The target was the plasmid stabilization protein from the Microgenomates group.

Target sequence: MAYKIAYHRRVDKFFAHATQKERERIIKHIETIAQNPFTSYTNLSVLTGTLNGFRLRVGNIRVVYELDTKNQIIYVAKINHRGSIYTR

Starting nanobody, numbered sequentially along the chain: QVQLQESGGGLVQAGGSLRLSCAASGSSFILILMGWYRQAPGKQRELLASIDRSGGTSYADSVKDRFTISRDNAKNTVYLQINSLKPEDTAVYYCNSLFADRGGRVEQYWGQGTQVTVSS

Predicted structure:
Amino acid sequence: MAYKIAYHRRVDKFFAHATQKERERIIKHIETIAQNPFTSYTNLSVLTGTLNGFRLRVGNIRVVYELDTKNQIIYVAKINHRGSIYTR
Amino acid sequence: QVQLQESGGGLVQAGGSLRLSCAASGSSFILILMGWYRQAPGKQRELLASIDRSGGTSYADSVKDRFTISRDNAKNTVYLQINSLKPEDTAVYYCNSLFADRGGRVEQYWGQGTQVTVSS
């Protein structure tokens, strides 16, 4: 059961400033989860205060996504560098 | 640590029904995503159905009209109602879950499986 992937526009902004290698590495991890949402990573945790939100660490980068089982969608809500505090 | 215990398998005639149960036990965990797989002899394990914390469900096309997944959060138990059984449904049925521990870390656990045998 392959899930569709949807990216929030703030993620598009992150990708615009990321290197091609960073972008490809992040997308590969997200696509792996989309192929099997039961995939468990040692660097995966629940996002506190949500029912189906997760945080995945990819090196120095944090990826926040939500799993929608009924519609088979992974919604990628935010990506930022570890320790980044420059938000608008 | 979490343990998963399946039950409800057995021998059934074609056209019959079974209700499989998977009870999760352990200390200080949150069930995030629960699912049922099956594996027939000589075949790969296949995902049949899943259910998340919101109650959202998903099914493999091969079973979506005959199988129903549900959960009872008070009992930490997930169910699979399997109807209109055919000899090709003969397999070991496995429960699988993603859990969050006290630190929010996601872990995966499998049950030991329950045999379902459908005779013609």
């Amino acid at each position: 059961m392959a899930y569709k992937i949807a990216y929030h526009r703030r993620v598009d902004k992150f990708f615009a400033h990321a290197t091609q290698k960073e972008r490809e590495r992040i997308i590969k991890h997200i696509e792996t989860i989309a192929q099997n949402p039961f995939t468990s990573y040692t660097n995966l945790s629940v996002l506190t205060g949500t029912l189906n939100g997760f945080r995945l660490r990819v090196g120095n980068i944090r990826v926040v996504y939500e799993l929608d089982t009924k519609n088979q969608i992974i919604y990628v809500a935010k990506i930022n560098h570890r320790g980044s505090i420059y938000t608008r | 640590q979490v343990q998963l215990q399946e039950s409800g398998g057995g021998l059934v005639q074609a056209g019959g029904s079974l209700r499989l149960s998977c009870a999760a036990s352990g200390s200080s965990f949150i069930l995030i995503l629960m699912g049922w797989y099956r594996q027939a002899p000589g075949k790969q394990r296949e995902l049949l159905a899943s259910i998340d914390r919101s109650g959202g469900t998903s099914y493999a096309d091969s079973v979506k009209d005959r199988f129903t997944i549900s959960r009872d959060n008070a009992k930490n138990t997930v169910y699979l109602q399997i109807n209109s059984l055919k000899p090709e449904d003969t397999a070991v049925y496995y429960c699988n879950s993603l859990f969050a521990d006290r630190g929010g870390r996601v872990e995966q656990y499998w049950g030991q499986g329950t045999q379902v045998t459908v005779s013609s």

All structures and changes in binding described here were computed, not measured.

## Design 1: all three CDRs

One would expect the G35F/R53Y/G104T variant to bind far more weakly than the starting sequence. No reliable complex emerged. In the parent, binder Gly35 had grazed target Phe38, Arg53 had packed against target Leu51 and hydrogen-bonded to its backbone, and Gly104 had paired backbones with target Val46. Replacing glycines adds bulk and restricts the chain, but no single mutation could be blamed.

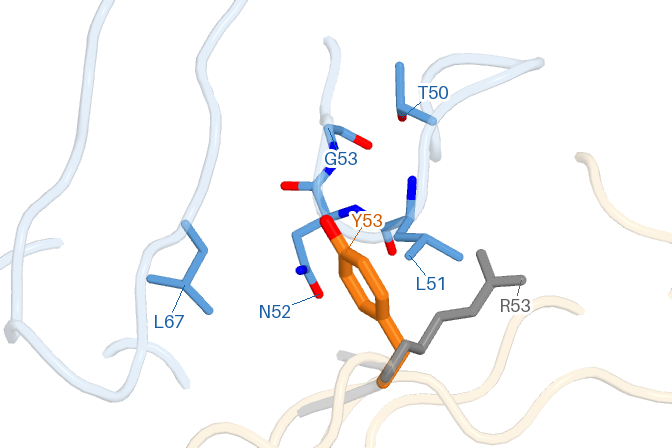
R53Y near target Leu51 and Asn52, with the variant laid onto the parent's pose, the old side chain gray, the new one orange and target residues blue. Dashes in these pictures mark polar contacts in a single prediction; the text counts only contacts that most of the models share.

## Design 2: positions 33, 52 and 54

With L33Y/D52T/S54D in place, predicted binding was much poorer, again without a dependable pose. Binder Leu33 had rested against target Pro37, Phe38 and Leu67, while Asp52 and Ser54 had hydrogen-bonded to target Thr69 and Asn52, respectively. A nonpolar contact and a polar network were thus altered together, and either change may have been costly.

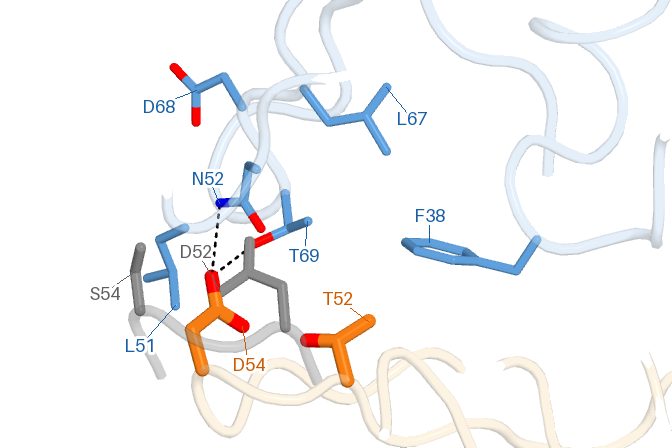
D52T and S54D beside target Asn52, Asp68 and Thr69.

## Design 3: positions 34, 50 and 52

The M34S/S50M/D52L variant was judged to leave predicted binding about unchanged. Binder position 34 stayed marginal. Met50 extended serine's contact with target Phe38 to Met1, Tyr3 and Pro37, while Leu52 gave up hydrogen bonds to target Thr69 and added packing on Leu67. Binder Val106 lost its backbone bonds to target Ser40 and Leu44. Gains and losses may have cancelled, and the parent was retained.

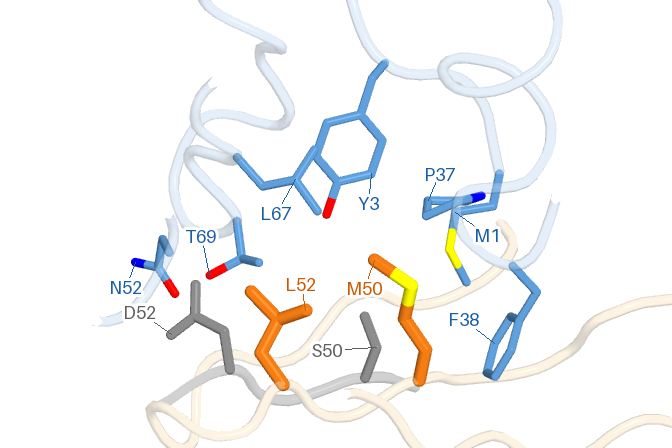
S50M and D52L among target Met1, Tyr3, Pro37, Phe38, Leu67 and Thr69.

## Design 4: positions 53 and 56

The R53T/G56N variant would be expected to bind much less tightly than the parent sequence. Both mutations lay in CDR2, where Arg53 had met target Leu51 and Gly56 had skirted the target helix at Thr69 and Lys70. Glycine permits turns that other residues strain to make, but with no credible pose this remained conjecture.

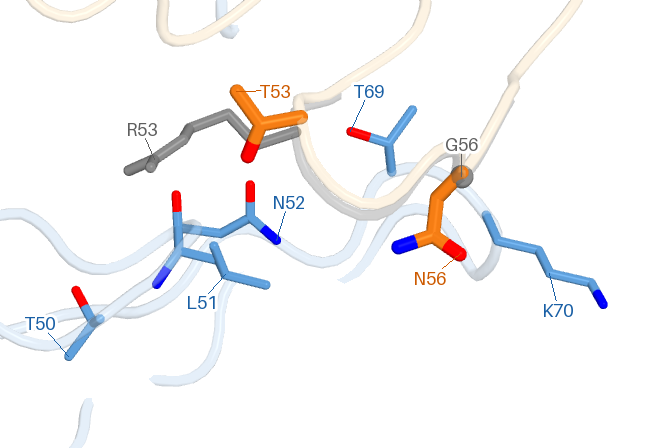
R53T and G56N near target Leu51, Thr69 and Lys70, with the variant laid onto the parent's pose.

## Design 5: positions 52, 56 and 58

With D52S/G56N/S58N, the target was predicted to be engaged far less well, and the binder could not be placed reliably. All three original residues had faced target Thr69, with Asp52 hydrogen-bonding to it and Ser58 also touching target Gln72. G56N recurred from the previous design, making it a suspect, though it was never tested alone.

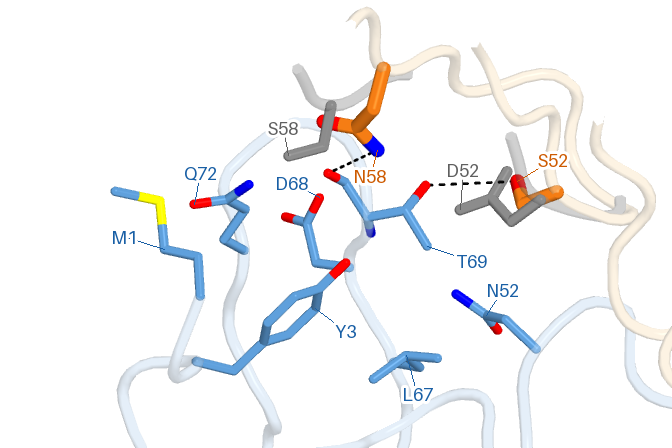
S58N and D52S near target Asn52, Thr69 and Gln72.

## Design 6: positions 32, 57 and 105

For I32V/T57A/R105K, the computed verdict was beneficial. In CDR1, the shorter Val32 kept contact with target Phe54 but drew away from Val46. Binder positions 57 and 105 remained peripheral. Elsewhere, binder Gln108 gained packing on target Ser40 and a hydrogen bond to the target's Phe38 backbone, while binder Val106 lost its bond to Ser40. The gain may therefore have been indirect. This variant became the parent sequence.

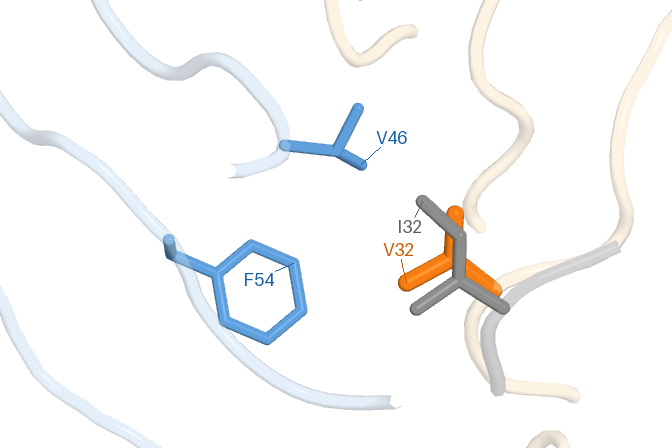
I32V beside target Val46 and Phe54.

## Design 7: positions 53 and 58

One would expect R53I/S58Y to bind far more weakly than the new parent. No trustworthy pose was found. Binder Arg53 had lain against target Leu51, and Ser58 against target Thr69 and Gln72. Tyrosine may have been too large for the latter site, although its effect could not be separated from that of isoleucine.

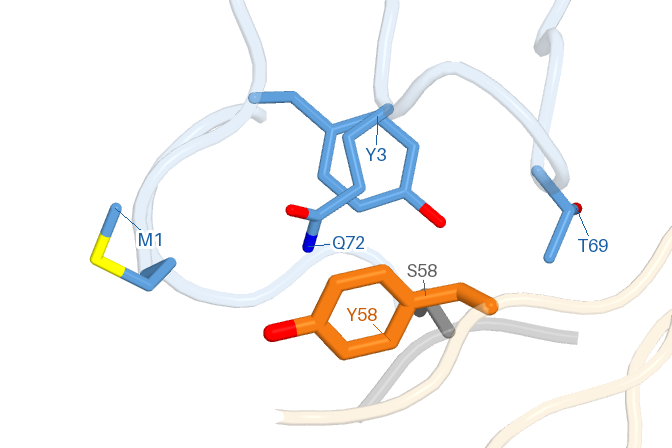
S58Y near target Tyr3, Thr69 and Gln72.

## Design 8: positions 96 and 101

With N96T/D101G in CDR3, modelled binding improved on the parent's. Binder Asn96 had by now only brushed target Phe38, whereas Thr96 packed against it, plausibly because threonine's methyl group suits an aromatic ring. Framework Leu47 also reached target Pro37. Position 101 made no lasting contact, but could have influenced loop shape. Both mutations were carried forward.

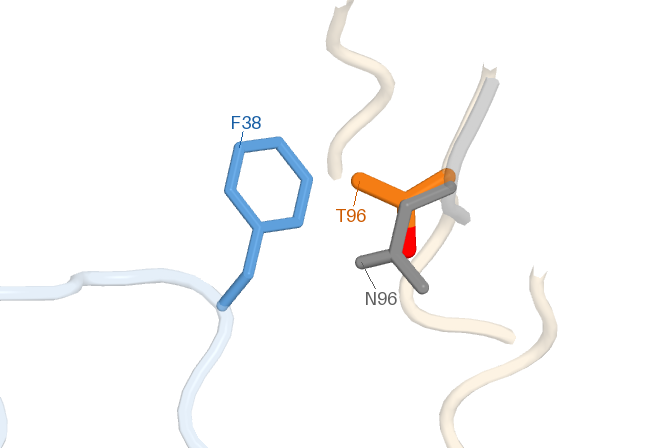
N96T beside target Phe38.

## Design 9: positions 28, 34 and 99

The S28G/M34T/F99S variant was assessed as favorable for predicted binding. Binder positions 28 and 99 stayed clear of the target, and Thr34, like methionine before it, only skimmed target Phe38. Binder Leu47 even lost its contact with target Pro37. The contacts did not explain the improvement. This variant became the parent sequence.

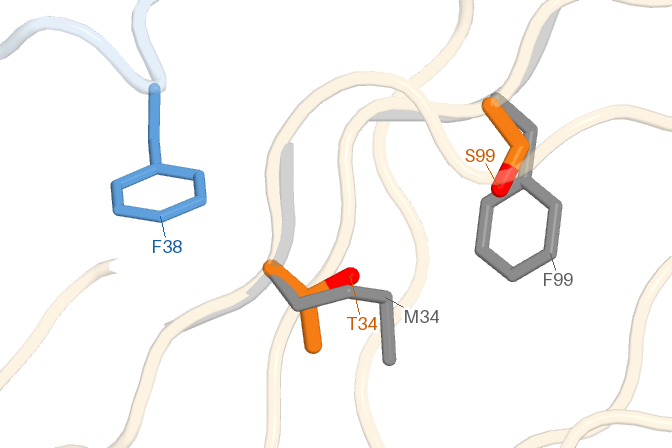
M34T and F99S, shown with target Phe38.

## Design 10: positions 32, 34 and 98

The V32R/T34E/L98Y variant would be expected to bind much more weakly than the parent. Binder Arg32 kept the contact valine now made with target Val46 but lost Phe54, and Glu34 placed a charge near target Phe38. Tyr98 retained leucine's contact with that ring, adding target Leu44 and a hydrogen bond to the Thr39 backbone. Binder Asp52 also approached the like-charged target Asp68. Poorly placed charges may have outweighed the added contacts.

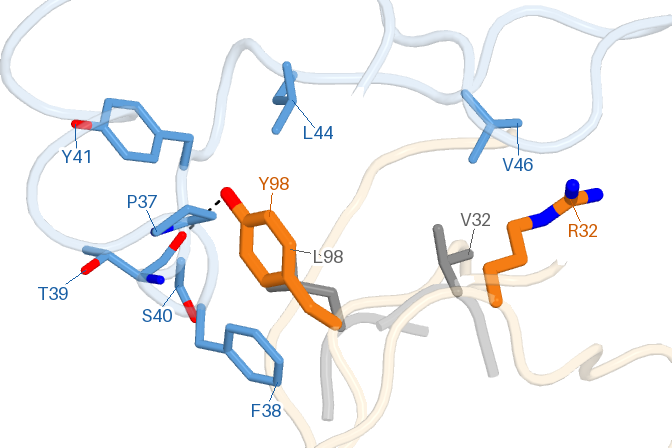
L98Y and V32R near target Phe38, Thr39, Leu44 and Val46.

## Design 11: positions 32, 34 and 53

With V32I/T34S/R53W in place, predicted engagement fell sharply. The restored binder Ile32 added target Leu51 to valine's contacts with Val46 and Phe54. Trp53 lay against target Leu51 as arginine had, and Ser34 stayed at the margin of target Phe38. The contacts offered no clear cause, showing that more hydrophobic contact need not mean a better design.

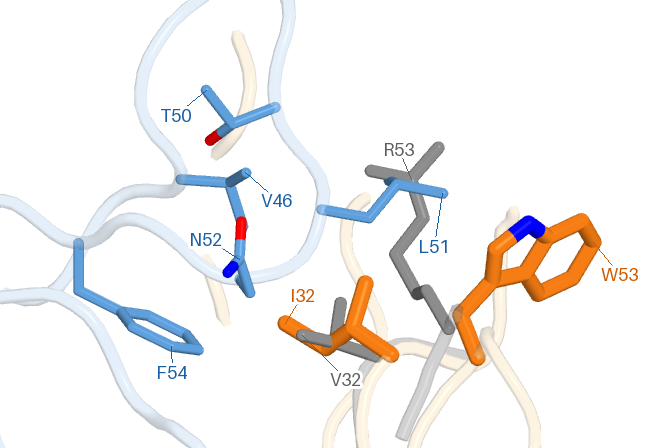
V32I and R53W near target Val46, Leu51 and Phe54.

## Design 12: positions 56, 97 and 98

For G56S/S97G/L98I, the computed verdict was strongly detrimental. Binder Ile98 kept leucine's contact with target Phe38 and added Phe54, while positions 56 and 97 remained peripheral. The loss was not evident from the contacts. Removing a glycine from CDR2, adding one to CDR3 and introducing a β-branched residue might each have changed backbone preferences.

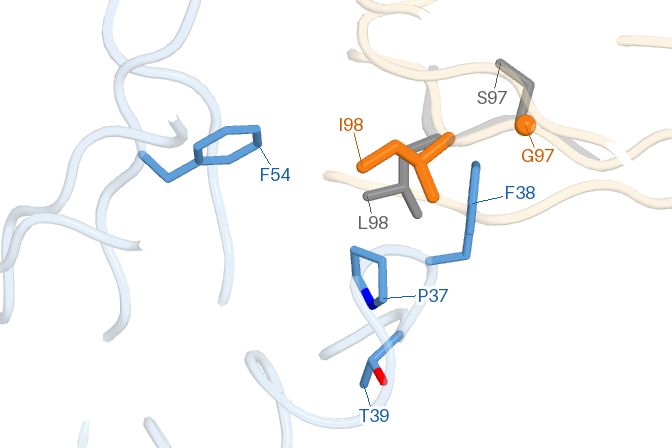
L98I and S97G near target Phe38 and Phe54.

## Design 13: positions 50, 53 and 107

One would expect S50N/R53V/E107S to bind about as tightly as the parent, which was retained. Binder Asn50 kept serine's contact with target Phe38 and added a hydrogen bond to Tyr3. Val53 still packed against target Leu51, and position 107 hardly met target Ser40. Arginine at binder position 53 thus appeared dispensable, at least in this combination.

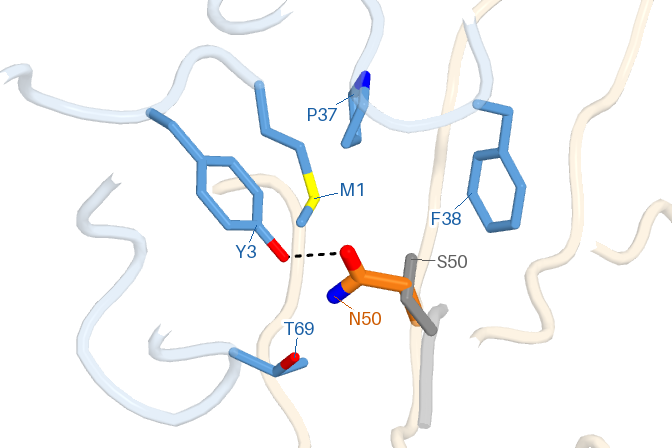
S50N among target Tyr3, Pro37 and Phe38.

## Design 14: positions 57, 100 and 106

With A57G/A100N/V106T, the target was predicted to be held less well. Binder Thr106 kept valine's backbone pairing with target Leu44 and added a hydrogen bond there, but lost Val46. Asn100 replaced alanine against target Val46, while position 57 stayed peripheral. Binder Leu47 and Ser50 left target Phe38. Polar side chains probably suited the nonpolar face of the target's strand poorly.

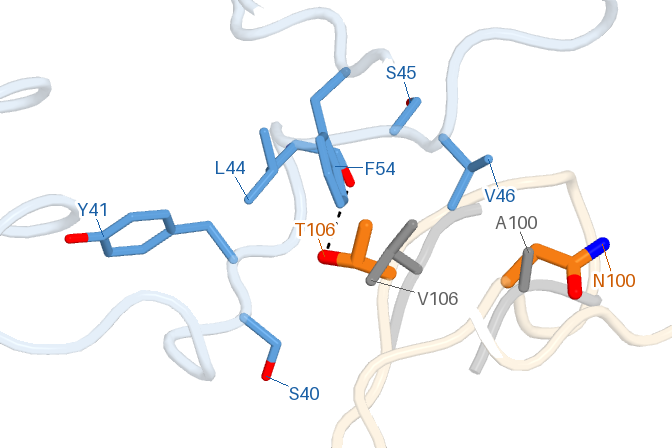
V106T and A100N along target Leu44, Ser45, Val46 and Phe54.

## Design 15: positions 56 and 96

The G56T/T96N variant was judged unfavorable for predicted binding. Binder Thr56 packed against target Thr69 and Lys70, which glycine had only skirted. The restored Asn96 still met target Phe38, but binder Gln108 lost contact with it. The result was consistent with a preference for either binder Gly56 or Thr96, without distinguishing between them.

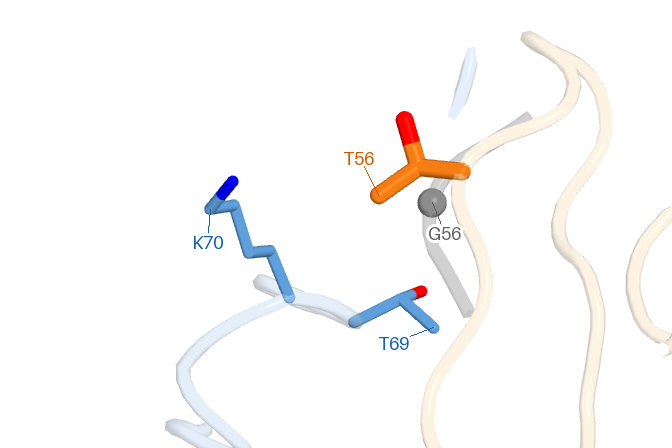
G56T beside target Thr69 and Lys70.

## Design 16: positions 33 and 59

The L33G/Y59L variant would be expected to bind far less tightly than the parent. Glycine removed the binder side chain that had covered target Pro37 and Phe38, and binder Leu47 and Thr96 also disengaged from Phe38. Position 59 lost only a glancing contact with target Met1. A breakdown of the hydrophobic cluster around the target's ring was the likelier cause.

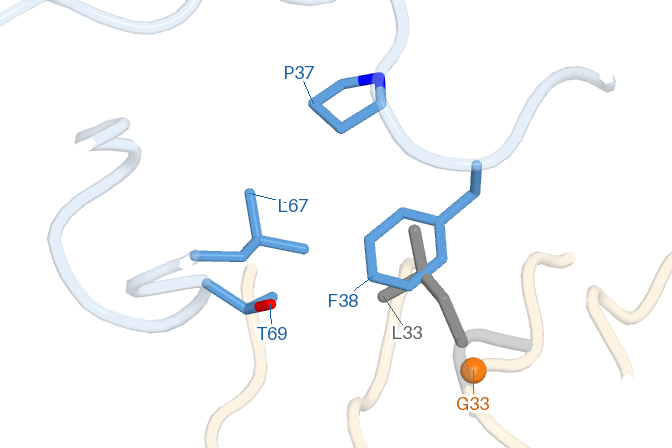
L33G near target Pro37, Phe38 and Leu67.

## Design 17: positions 32, 105 and 107

With V32L/K105Q/E107N in place, modelled binding was about equal to the parent's. Binder Leu32 preserved the contacts with target Val46 and Phe54, and position 107 stayed marginal. Gln105, unlike lysine, hydrogen-bonded to the target backbone at Tyr41, Thr42 and Leu44. Such bonds may merely have replaced bonds to water. The mutations were not kept.

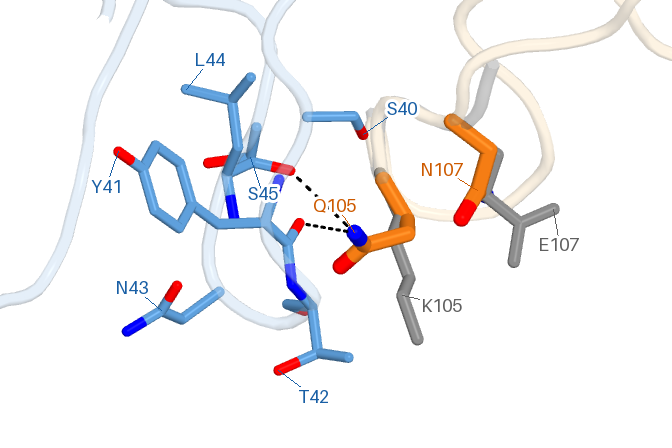
K105Q and E107N near target Ser40, Tyr41, Thr42 and Leu44.

## Design 18: positions 57, 96 and 104

For A57I/T96I/G104V, the predicted effect was negligible. Binder Ile96 packed against target Phe38 as threonine had, and position 57 remained peripheral. Val104 kept glycine's backbone pairing with target Val46 and added packing, while binder Gln108 left target Phe38. Position 104 therefore seemed able to accept a side chain, but the parent stood.

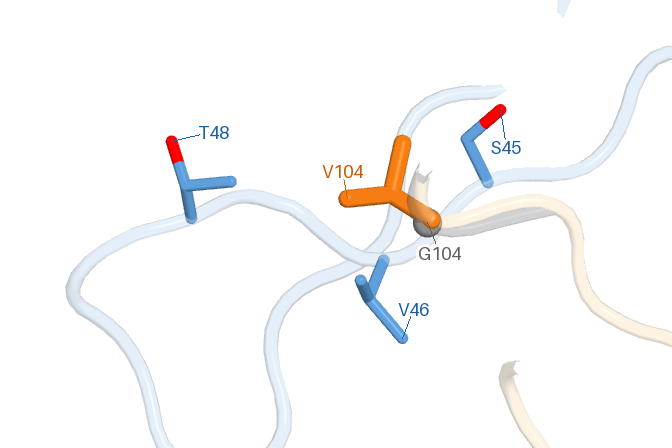
G104V beside target Ser45 and Val46.

## The resulting sequence

The best overall was design 9, which carried S28G/I32V/M34T/T57A/N96T/F99S/D101G/R105K. It was predicted to bind far better than the starting nanobody, with a confidently modelled interface.

Final sequence: QVQLQESGGGLVQAGGSLRLSCAASGSGFILVLTGWYRQAPGKQRELLASIDRSGGASYADSVKDRFTISRDNAKNTVYLQINSLKPEDTAVYYCTSLSAGRGGKVEQYWGQGTQVTVSS

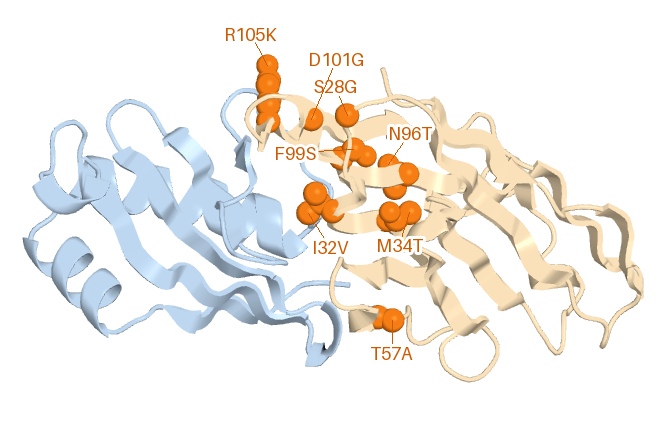
The final complex, with the target pale blue, the binder pale orange and side chains that differ from the start as orange spheres.

## What the predictions favored

The predictions favored a close-fitting cluster around target Phe38, formed by binder Leu33, Leu47, Ser50, Thr96, Leu98 and Gln108. Leucine was best kept at positions 33 and 98, where every replacement occurred in a much poorer design. Position 96 suited threonine or isoleucine, and position 50 accepted methionine or asparagine.

Along the target strand from Leu44 to Val46, the favored binder paired its backbone through residues 104 and 106. It covered target Val46 and Phe54 with aliphatic side chains: valine or leucine at 32, alanine at 100 and valine at 106.

In CDR2, binder Asp52 and Ser54 supplied hydrogen bonds to target Thr69 and Asn52, and Arg53 packed against target Leu51, although Leu52 and Val53 were each tolerated in combination. Every design replacing binder Gly56 or Ser58 fared worse.

The predictions argued against charges or polar substitutions facing the nonpolar patches, aromatic residues at binder position 53, and adding contacts for their own sake. Because mutations always came in groups, these preferences for individual positions remain inferences.